# Mutating a minibinder against a phage head closure protein

The target is a phage head closure protein from Exiguobacterium.

Target sequence: MFDFRPHEIALVFPSTGGSYDEAGSYIPGDSPPDEVIDAHVDVLSGSEYERAQKVAADTNVIIYIDYRDDLDERIKVRHKGKTYSVSALISQGGLDETLALYAKEVE

Starting minibinder sequence: SELEEFEEAKEEFVAAMKEIMKKLKNGEEISEEEIEETMKKMERFYKKYQKVKGDAGLAPAILFQGSKILNKLLQ

Predicted structure:
């Protein structure tokens, strides 16, 4: 019932940079490796779900992580075999500063 | 009321966690008894949070941070 442990997620970063070979063909850049971090995944229902729509449409989870300023909406989040796209990143308080990722399951 | 009980449980847990965080910042030791008592406050707070759900404010962030800190202390 009560879970004493934080959840675990993987941050999946977009590919950056690319180049062209001698023939002019595009070579996509490398993706940074996934980053595994502690988090809390809150699956929304009821009034929580409705309030989240005011921040970002189609949000069905909020993912809480430690605050950081190096993320944007291009990341994906993987948790328990599911992948989420991030629609908004909102800093929040708590015991210390946190980042709330408003996200929806893709596929 | 359930909201009043939630706020009381939140304040108790937050106060206990702030004391732990202060000790950690100062390099002070935290007894097993204090860790156990704080975990009980976290459990009580979590149970009250489930009853108020959509009116919970910062509770998910507080629970995330508290569980992370307390689990690290239990290692």
């Amino acid at each position: 019932m009560f879970d004493f442990r934080p959840h675990e997620i993987a941050l999946v970063f977009p590919s950056t940079g690319g180049s062209y070979d001698e023939a002019g063909s595009y070579i996509p850049g490398d993706s940074p490796p996934d980053e595994v971090i502690d988090a809390h995944v809150d699956v929304l229902s009821g009034s929580e779900y409705e309030r989240a729509q005011k921040v970002a449409a189609d949000t069905n989870v909020i993912i809480y992580i430690d605050y950081r300023d190096d993320l944007d909406e291009r990341i994906k989040v993987r948790h328990k075999g599911k992948t989420y796209s991030v629609s908004a990143l909102i800093s929040q308080g708590g015991l210390d500063e946190t980042l709330a990722l408003y996200a929806k399951e893709v596929e | 009321s359930e909201l009043e009980e939630f706020e009381e449980a939140k304040e108790e847990f937050v106060a206990a966690m702030k004391e732990i965080m202060k000790k950690l910042k100062n390099g002070e030791e935290i007894s097993e008894e204090e860790i156990e008592e704080t975990m009980k406050k976290m459990e009580r707070f979590y149970k009250k949070y489930q009853k108020v759900k959509g009116d919970a404010g910062l509770a998910p962030a507080i629970l995330f941070q508290g569980s992370k800190i307390l689990n690290k202390l239990l290692q």

However plausible they seem, the structures and binding effects that follow are predictions, not measurements.

## 1. Binder positions 42 and 71

Is a design carrying p.Met42Tyr and p.Asn71Tyr likely to gain or lose affinity? It is likely to gain, and it becomes the parent for what follows.

In helix 2, Tyr42 keeps methionine's contacts with target Phe2 and Phe4. In helix 3, Tyr71 gives up a hydrogen bond to the target's Phe4 backbone, but bonds to Arg5 and reaches Pro6. Aromatic rings plausibly suit this phenylalanine-rich loop, though neither mutation can take sole credit.

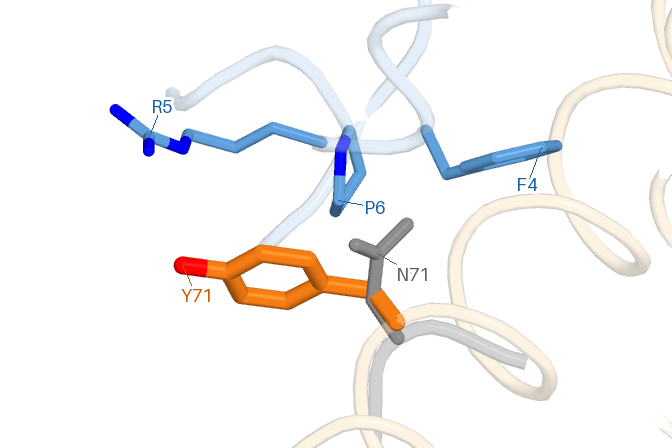
Close-up of p.Asn71Tyr, with the old side chain gray, the new one orange, and target Phe4, Arg5 and Pro6 blue. In every panel, a dashed line is a polar contact in that particular model; some don't hold up in repeat predictions, and the text doesn't count them.

## 2. Binder position 33

Should p.Glu33Lys be avoided? Not necessarily; its predicted effect is neutral.

Neither side chain at this helix 2 position makes lasting contact with the target, which probably explains why reversing the charge matters so little. The parent stays.

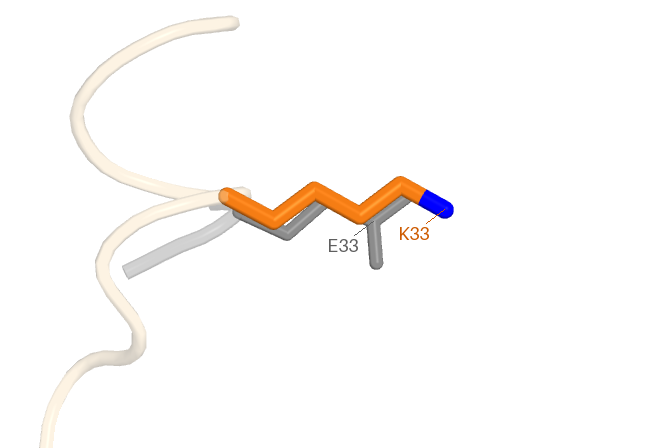
Close-up of p.Glu33Lys, with no target residue near enough to draw.

## 3. Binder positions 31 and 39

What do p.Ser31Pro and p.Met39Ala do to binding? They are predicted to strengthen it, and both are carried forward.

Loop position 31 stays clear of the target, while Ala39 in helix 2 touches target Phe4 as methionine did. The contacts do not explain the gain. Proline may stiffen the loop, or alanine may leave Phe4 more room.

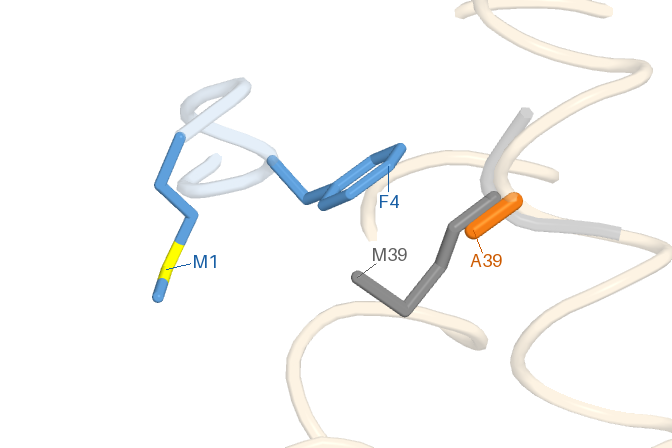
Close-up of p.Met39Ala with target Met1 and Phe4.

## 4. Binder positions 61 and 67

Are p.Ala61Gly and p.Ser67Ile likely to make the binder stickier? No, it is likely less sticky, so the parent stands.

Gly61 only grazes target Tyr64 and Thr98, where alanine rested against Thr98. Ile67 extends serine's contact with target Phe4 to Phe2, Arg5 and Pro6, while the helix 2 contacts reshuffle. Glycine may loosen helix 3, or isoleucine may displace the target's loop.

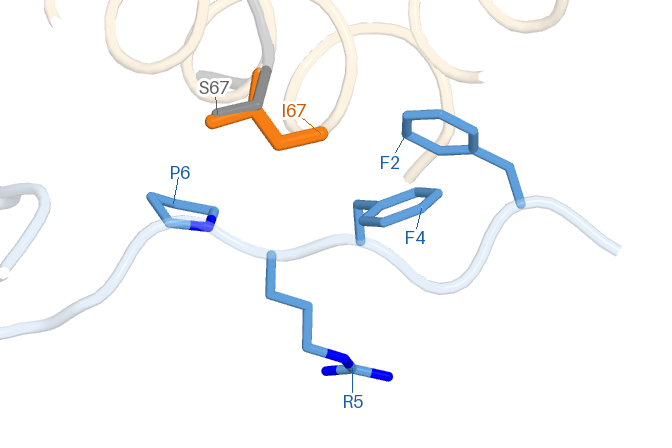
Close-up of p.Ser67Ile with target Phe2, Phe4, Arg5 and Pro6.

## 5. Binder positions 61 and 71

Would you expect affinity to rise or fall with p.Ala61Tyr and p.Tyr71Val? It is predicted to fall steeply.

The complex cannot be modelled reliably, so the new contacts are unknown. Tyrosine may be too large for alanine's place against target Thr98, and valine is probably too short to span target Phe4, Arg5 and Pro6.

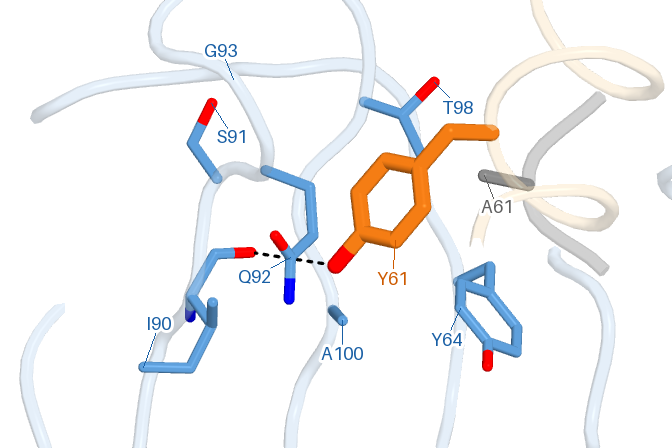
Close-up of p.Ala61Tyr with nearby target residues, including Tyr64, Gln92 and Thr98.

## 6. Binder position 11

Is p.Glu11Lys a mutation to avoid? Not especially; predicted binding hardly moves.

This helix 1 position has no persistent target partner as glutamate or lysine, so its charge seems unimportant. The parent keeps Glu11.

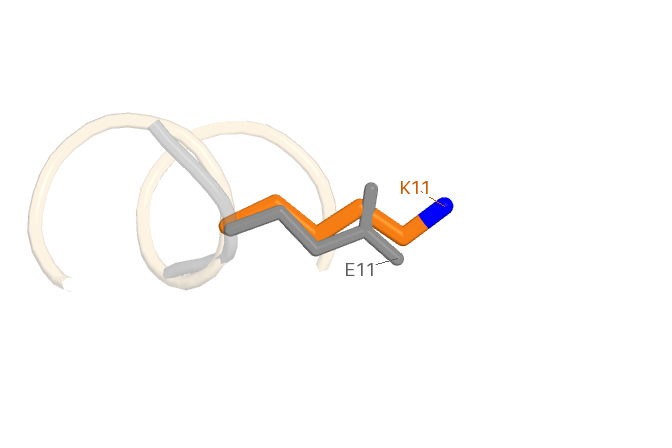
Close-up of p.Glu11Lys, with no target residue close enough to appear.

## 7. Binder positions 68 and 70

What happens to binding with p.Lys68Asn and p.Leu70Tyr? It is predicted to weaken greatly.

Lys68 forms a salt bridge with target Asp66 and lies along Pro6 and Asp38; the shorter, uncharged asparagine offers only a hydrogen bond to Asp66. Position 70 leaves target Phe4 for Met1. Losing either the charge pair or leucine's hydrophobic fit could account for the drop.

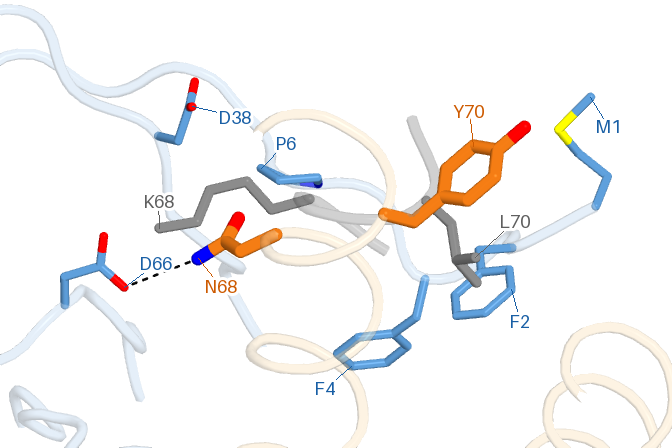
Close-up of p.Lys68Asn and p.Leu70Tyr with target Met1, Phe2, Phe4, Pro6, Asp38 and Asp66.

## 8. Binder positions 42 and 55

Will p.Tyr42Trp and p.Asp55Ser make the binder cling more tightly? No, its grip is likely looser.

Trp42 meets the same target residues as tyrosine, Phe2 and Phe4. In the loop before helix 3, Ser55 merely brushes target Arg51, where aspartate made a salt bridge. That lost charge pair is the more obvious suspect, although tryptophan's bulk may contribute.

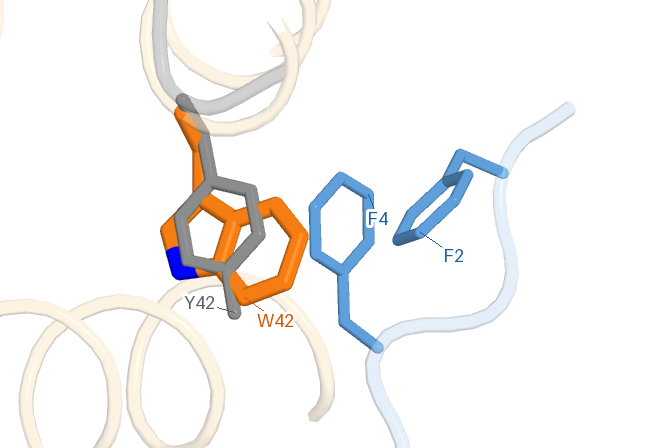
Close-up of p.Tyr42Trp with target Phe2 and Phe4.

## 9. Binder positions 39 and 71

Is the variant with p.Ala39Glu and p.Tyr71Asn likely to gain or lose affinity? It is likely to lose a great deal.

Glu39 scarcely reaches target Phe4, and Asn71 keeps Arg5 and Pro6 but lets go of Phe4. Both mutations put polar groups where hydrophobic surface covered that ring, presumably a poor exchange.

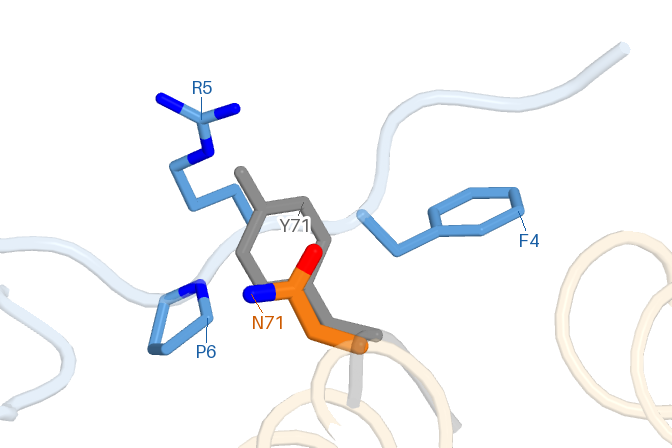
Close-up of p.Tyr71Asn with target Phe4, Arg5 and Pro6.

## 10. Binder positions 21 and 71

Should we avoid combining p.Met21Gln with p.Tyr71Leu? Yes, predicted binding drops.

In helix 1, Gln21 trades methionine's hydrophobic contact with target Leu95 for a hydrogen bond to Asp96. Leu71 retains target Arg5 but loses Phe4 and Pro6. Hydrophobicity alone may not replace tyrosine's broad ring, though the loss at Leu95 could matter too.

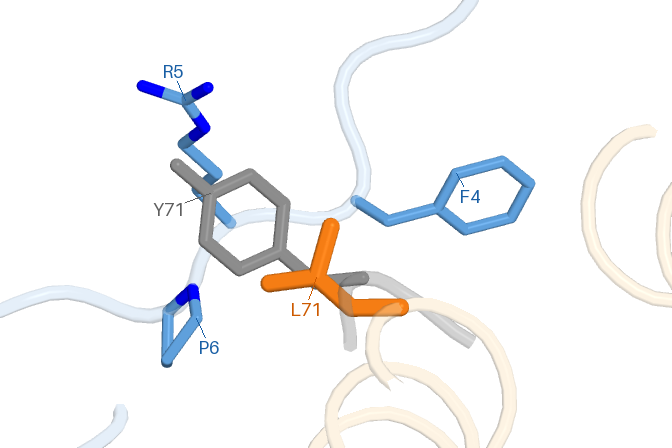
Close-up of p.Tyr71Leu with target Phe4, Arg5 and Pro6.

## 11. Binder positions 18 and 53

How do p.Lys18Leu and p.Lys53Tyr affect binding? They are predicted to weaken it severely.

No trustworthy binding arrangement emerges. In the parent, Lys18 donates a hydrogen bond to the backbone of target Leu95, and Lys53 makes a salt bridge with target Glu48. Leucine cannot supply the former, nor tyrosine the latter, and either loss may be responsible.

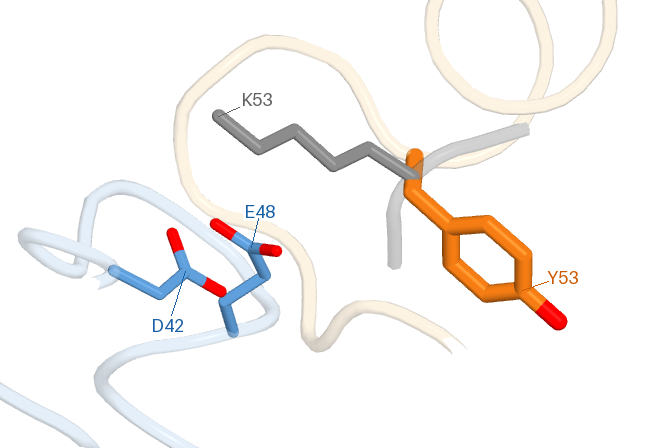
Close-up of p.Lys53Tyr, laid onto the parent's pose, with target Asp42 and Glu48.

## 12. Binder positions 67 and 71

Is the binder likely to be stickier with p.Ser67Trp and p.Tyr71Pro? No, likely far less sticky.

Where serine touched only target Phe4, Trp67 also reaches Arg5, Pro6, His7 and His40, and hydrogen-bonds to the Arg5 backbone. Pro71, however, abandons tyrosine's contacts and may distort helix 3. Tryptophan could itself crowd the target's loop, so a wider reach need not mean a better design.

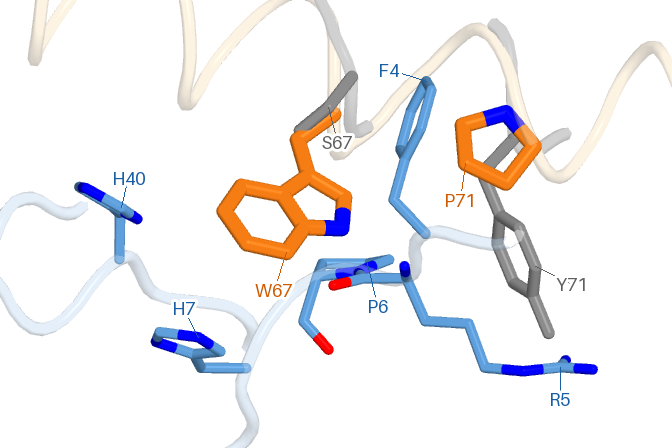
Close-up of p.Ser67Trp and p.Tyr71Pro with target Phe4, Arg5, Pro6, His7 and His40.

## 13. Binder positions 49 and 64

Which way is affinity likely to move with p.Tyr49His and p.Phe64Ser? Sharply down, with no dependable model of the complex.

The parent's Tyr49 only skims target Asp42 and Glu48, whereas its Phe64 lies across the target's strands at Asp38, Ala39, His40, Tyr64 and Ile65. Serine cannot cover that surface, making it the likelier cause, though the mutations are not tested separately.

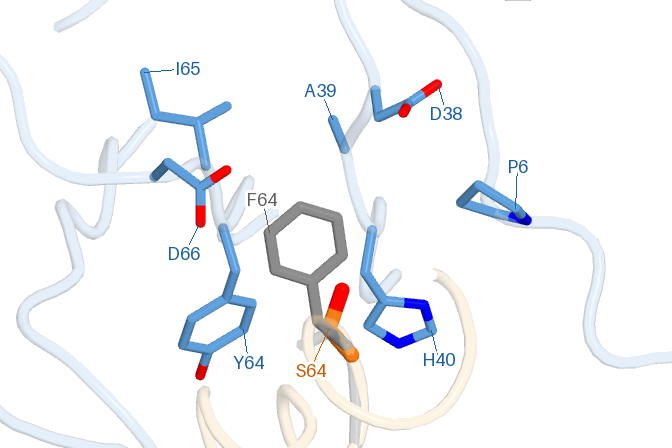
Close-up of p.Phe64Ser, laid onto the parent's pose, with target residues including Asp38, His40, Tyr64 and Ile65.

## 14. Binder position 21

Should p.Met21Lys be avoided? No, it boosts predicted binding, and this design becomes the parent.

Lysine keeps methionine's contact with target Leu95, hydrogen-bonds to that residue's backbone and forms a salt bridge with Asp96. The binder's Val14 and Lys18 release Leu95, but the exchange appears worthwhile. Lysine probably suits this loop because it joins a long hydrocarbon stem to a positive tip; glutamine reached Asp96 without the charge or the Leu95 contact.

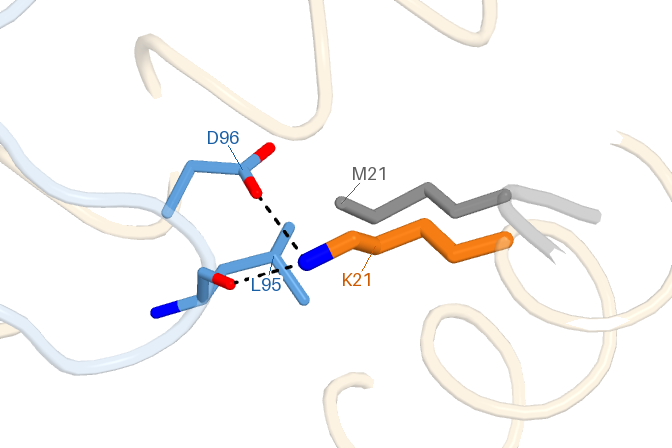
Close-up of p.Met21Lys with target Leu95 and Asp96.

## 15. Binder positions 33 and 73

What do p.Glu33Lys and p.Leu73Ala do to binding? They weaken it greatly in the prediction.

Neither position holds the target before or after, although binder Ile62 loses touch with target Leu95. Since p.Glu33Lys alone was neutral in an earlier parent, suspicion falls on p.Leu73Ala. The leucine may support the binder's own fold, which the target contacts cannot show.

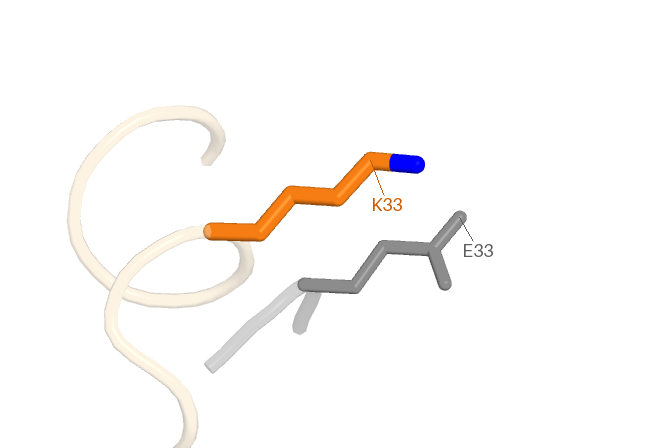
Close-up of p.Glu33Lys, with no target residue within drawing range.

## 16. Binder position 70

Is p.Leu70Thr likely to tighten the binder's hold? No, the hold is likely much weaker.

Threonine still touches target Phe4, but the binder's Ser67 no longer does. Smaller, more polar and less at home in a helix, threonine probably encloses the ring poorly. The earlier tyrosine missed Phe4 altogether, suggesting that leucine's shape matters.

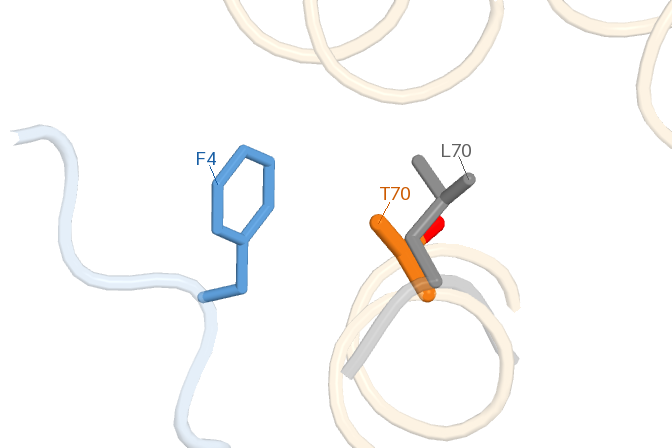
Close-up of p.Leu70Thr with target Phe4.

## 17. Binder positions 29 and 61

Is a design with p.Glu29Asp and p.Ala61Ser likely to gain or lose affinity? It is likely to lose.

Loop position 29 remains away from the target. Ser61 adds hydrogen bonds to target Gln92 and Thr98 but loses target Tyr64, while binder Gln65 loses its bonds to target Asp66 and Thr98. The hydroxyl may simply compete with existing bonds. Every design that replaces Ala61 fares worse, although each carries another mutation.

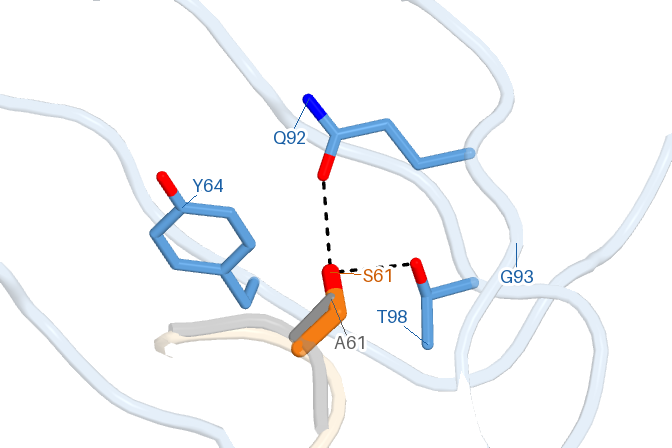
Close-up of p.Ala61Ser with target Tyr64, Gln92, Gly93 and Thr98.

## 18. Binder positions 39 and 62

Should the pairing of p.Ala39Phe and p.Ile62Val be avoided? Yes, predicted binding falls steeply.

Phe39 keeps target Phe4 and adds Met1, while the shorter Val62 keeps target Gly94 but no longer reaches Leu95. A gap beside Leu95, crowding beside Phe4, or both could explain the loss.

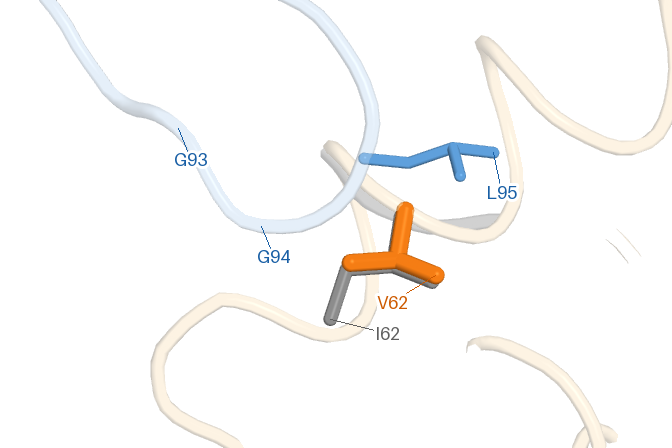
Close-up of p.Ile62Val with target Gly93, Gly94 and Leu95.

## The best design and what the target asks of a binder

Design 14 is the best overall, carrying p.Met21Lys, p.Ser31Pro, p.Met39Ala, p.Met42Tyr and p.Asn71Tyr. Its interface is modelled with confidence, and its predicted binding is far better than the starting design's.

Final sequence: SELEEFEEAKEEFVAAMKEIKKKLKNGEEIPEEEIEETAKKYERFYKKYQKVKGDAGLAPAILFQGSKILYKLLQ

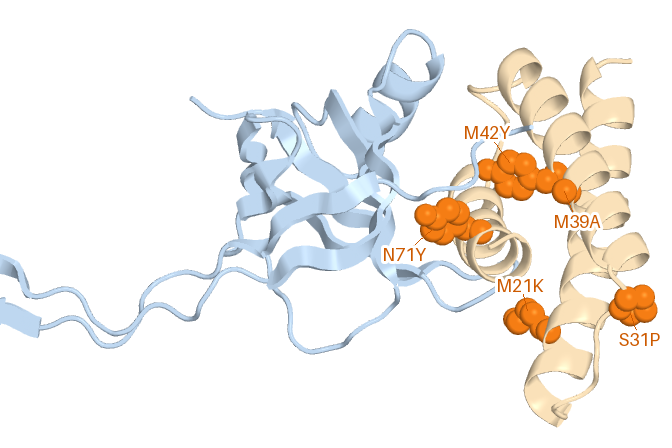
The whole final complex, with the target pale blue, the binder pale orange and the side chains that differ from the start as orange spheres.

The predictions favor a fitted, largely hydrophobic cover for the target's loop from Phe2 to Pro6. The binder supplies it with aromatic Tyr42, Tyr46 and Tyr71, aliphatic Leu70 and Leu74, and small Ala39 and Ser67. Against the target's strands, they favor a broad ring at binder position 64 and alanine at 61. Beside target Leu95, they favor hydrophobic Met17 and Ile62, with Gln65 hydrogen-bonding nearby.

Around these patches, they favor complementary charges: binder Lys21 with target Asp96, Lys53 with Glu48, Asp55 with Arg51, and Lys68 with Asp66. Binder positions 11 and 33 appear tolerant of charge reversal.

The predictions argue against threonine at binder position 70. Less certainly, because the mutations came in pairs, they also argue against breaking the salt bridges, enlarging the side chains at 39, 61 or 67, replacing Tyr71, or shortening Ile62, Phe64 or Leu73, even though that last residue makes no lasting contact with the target.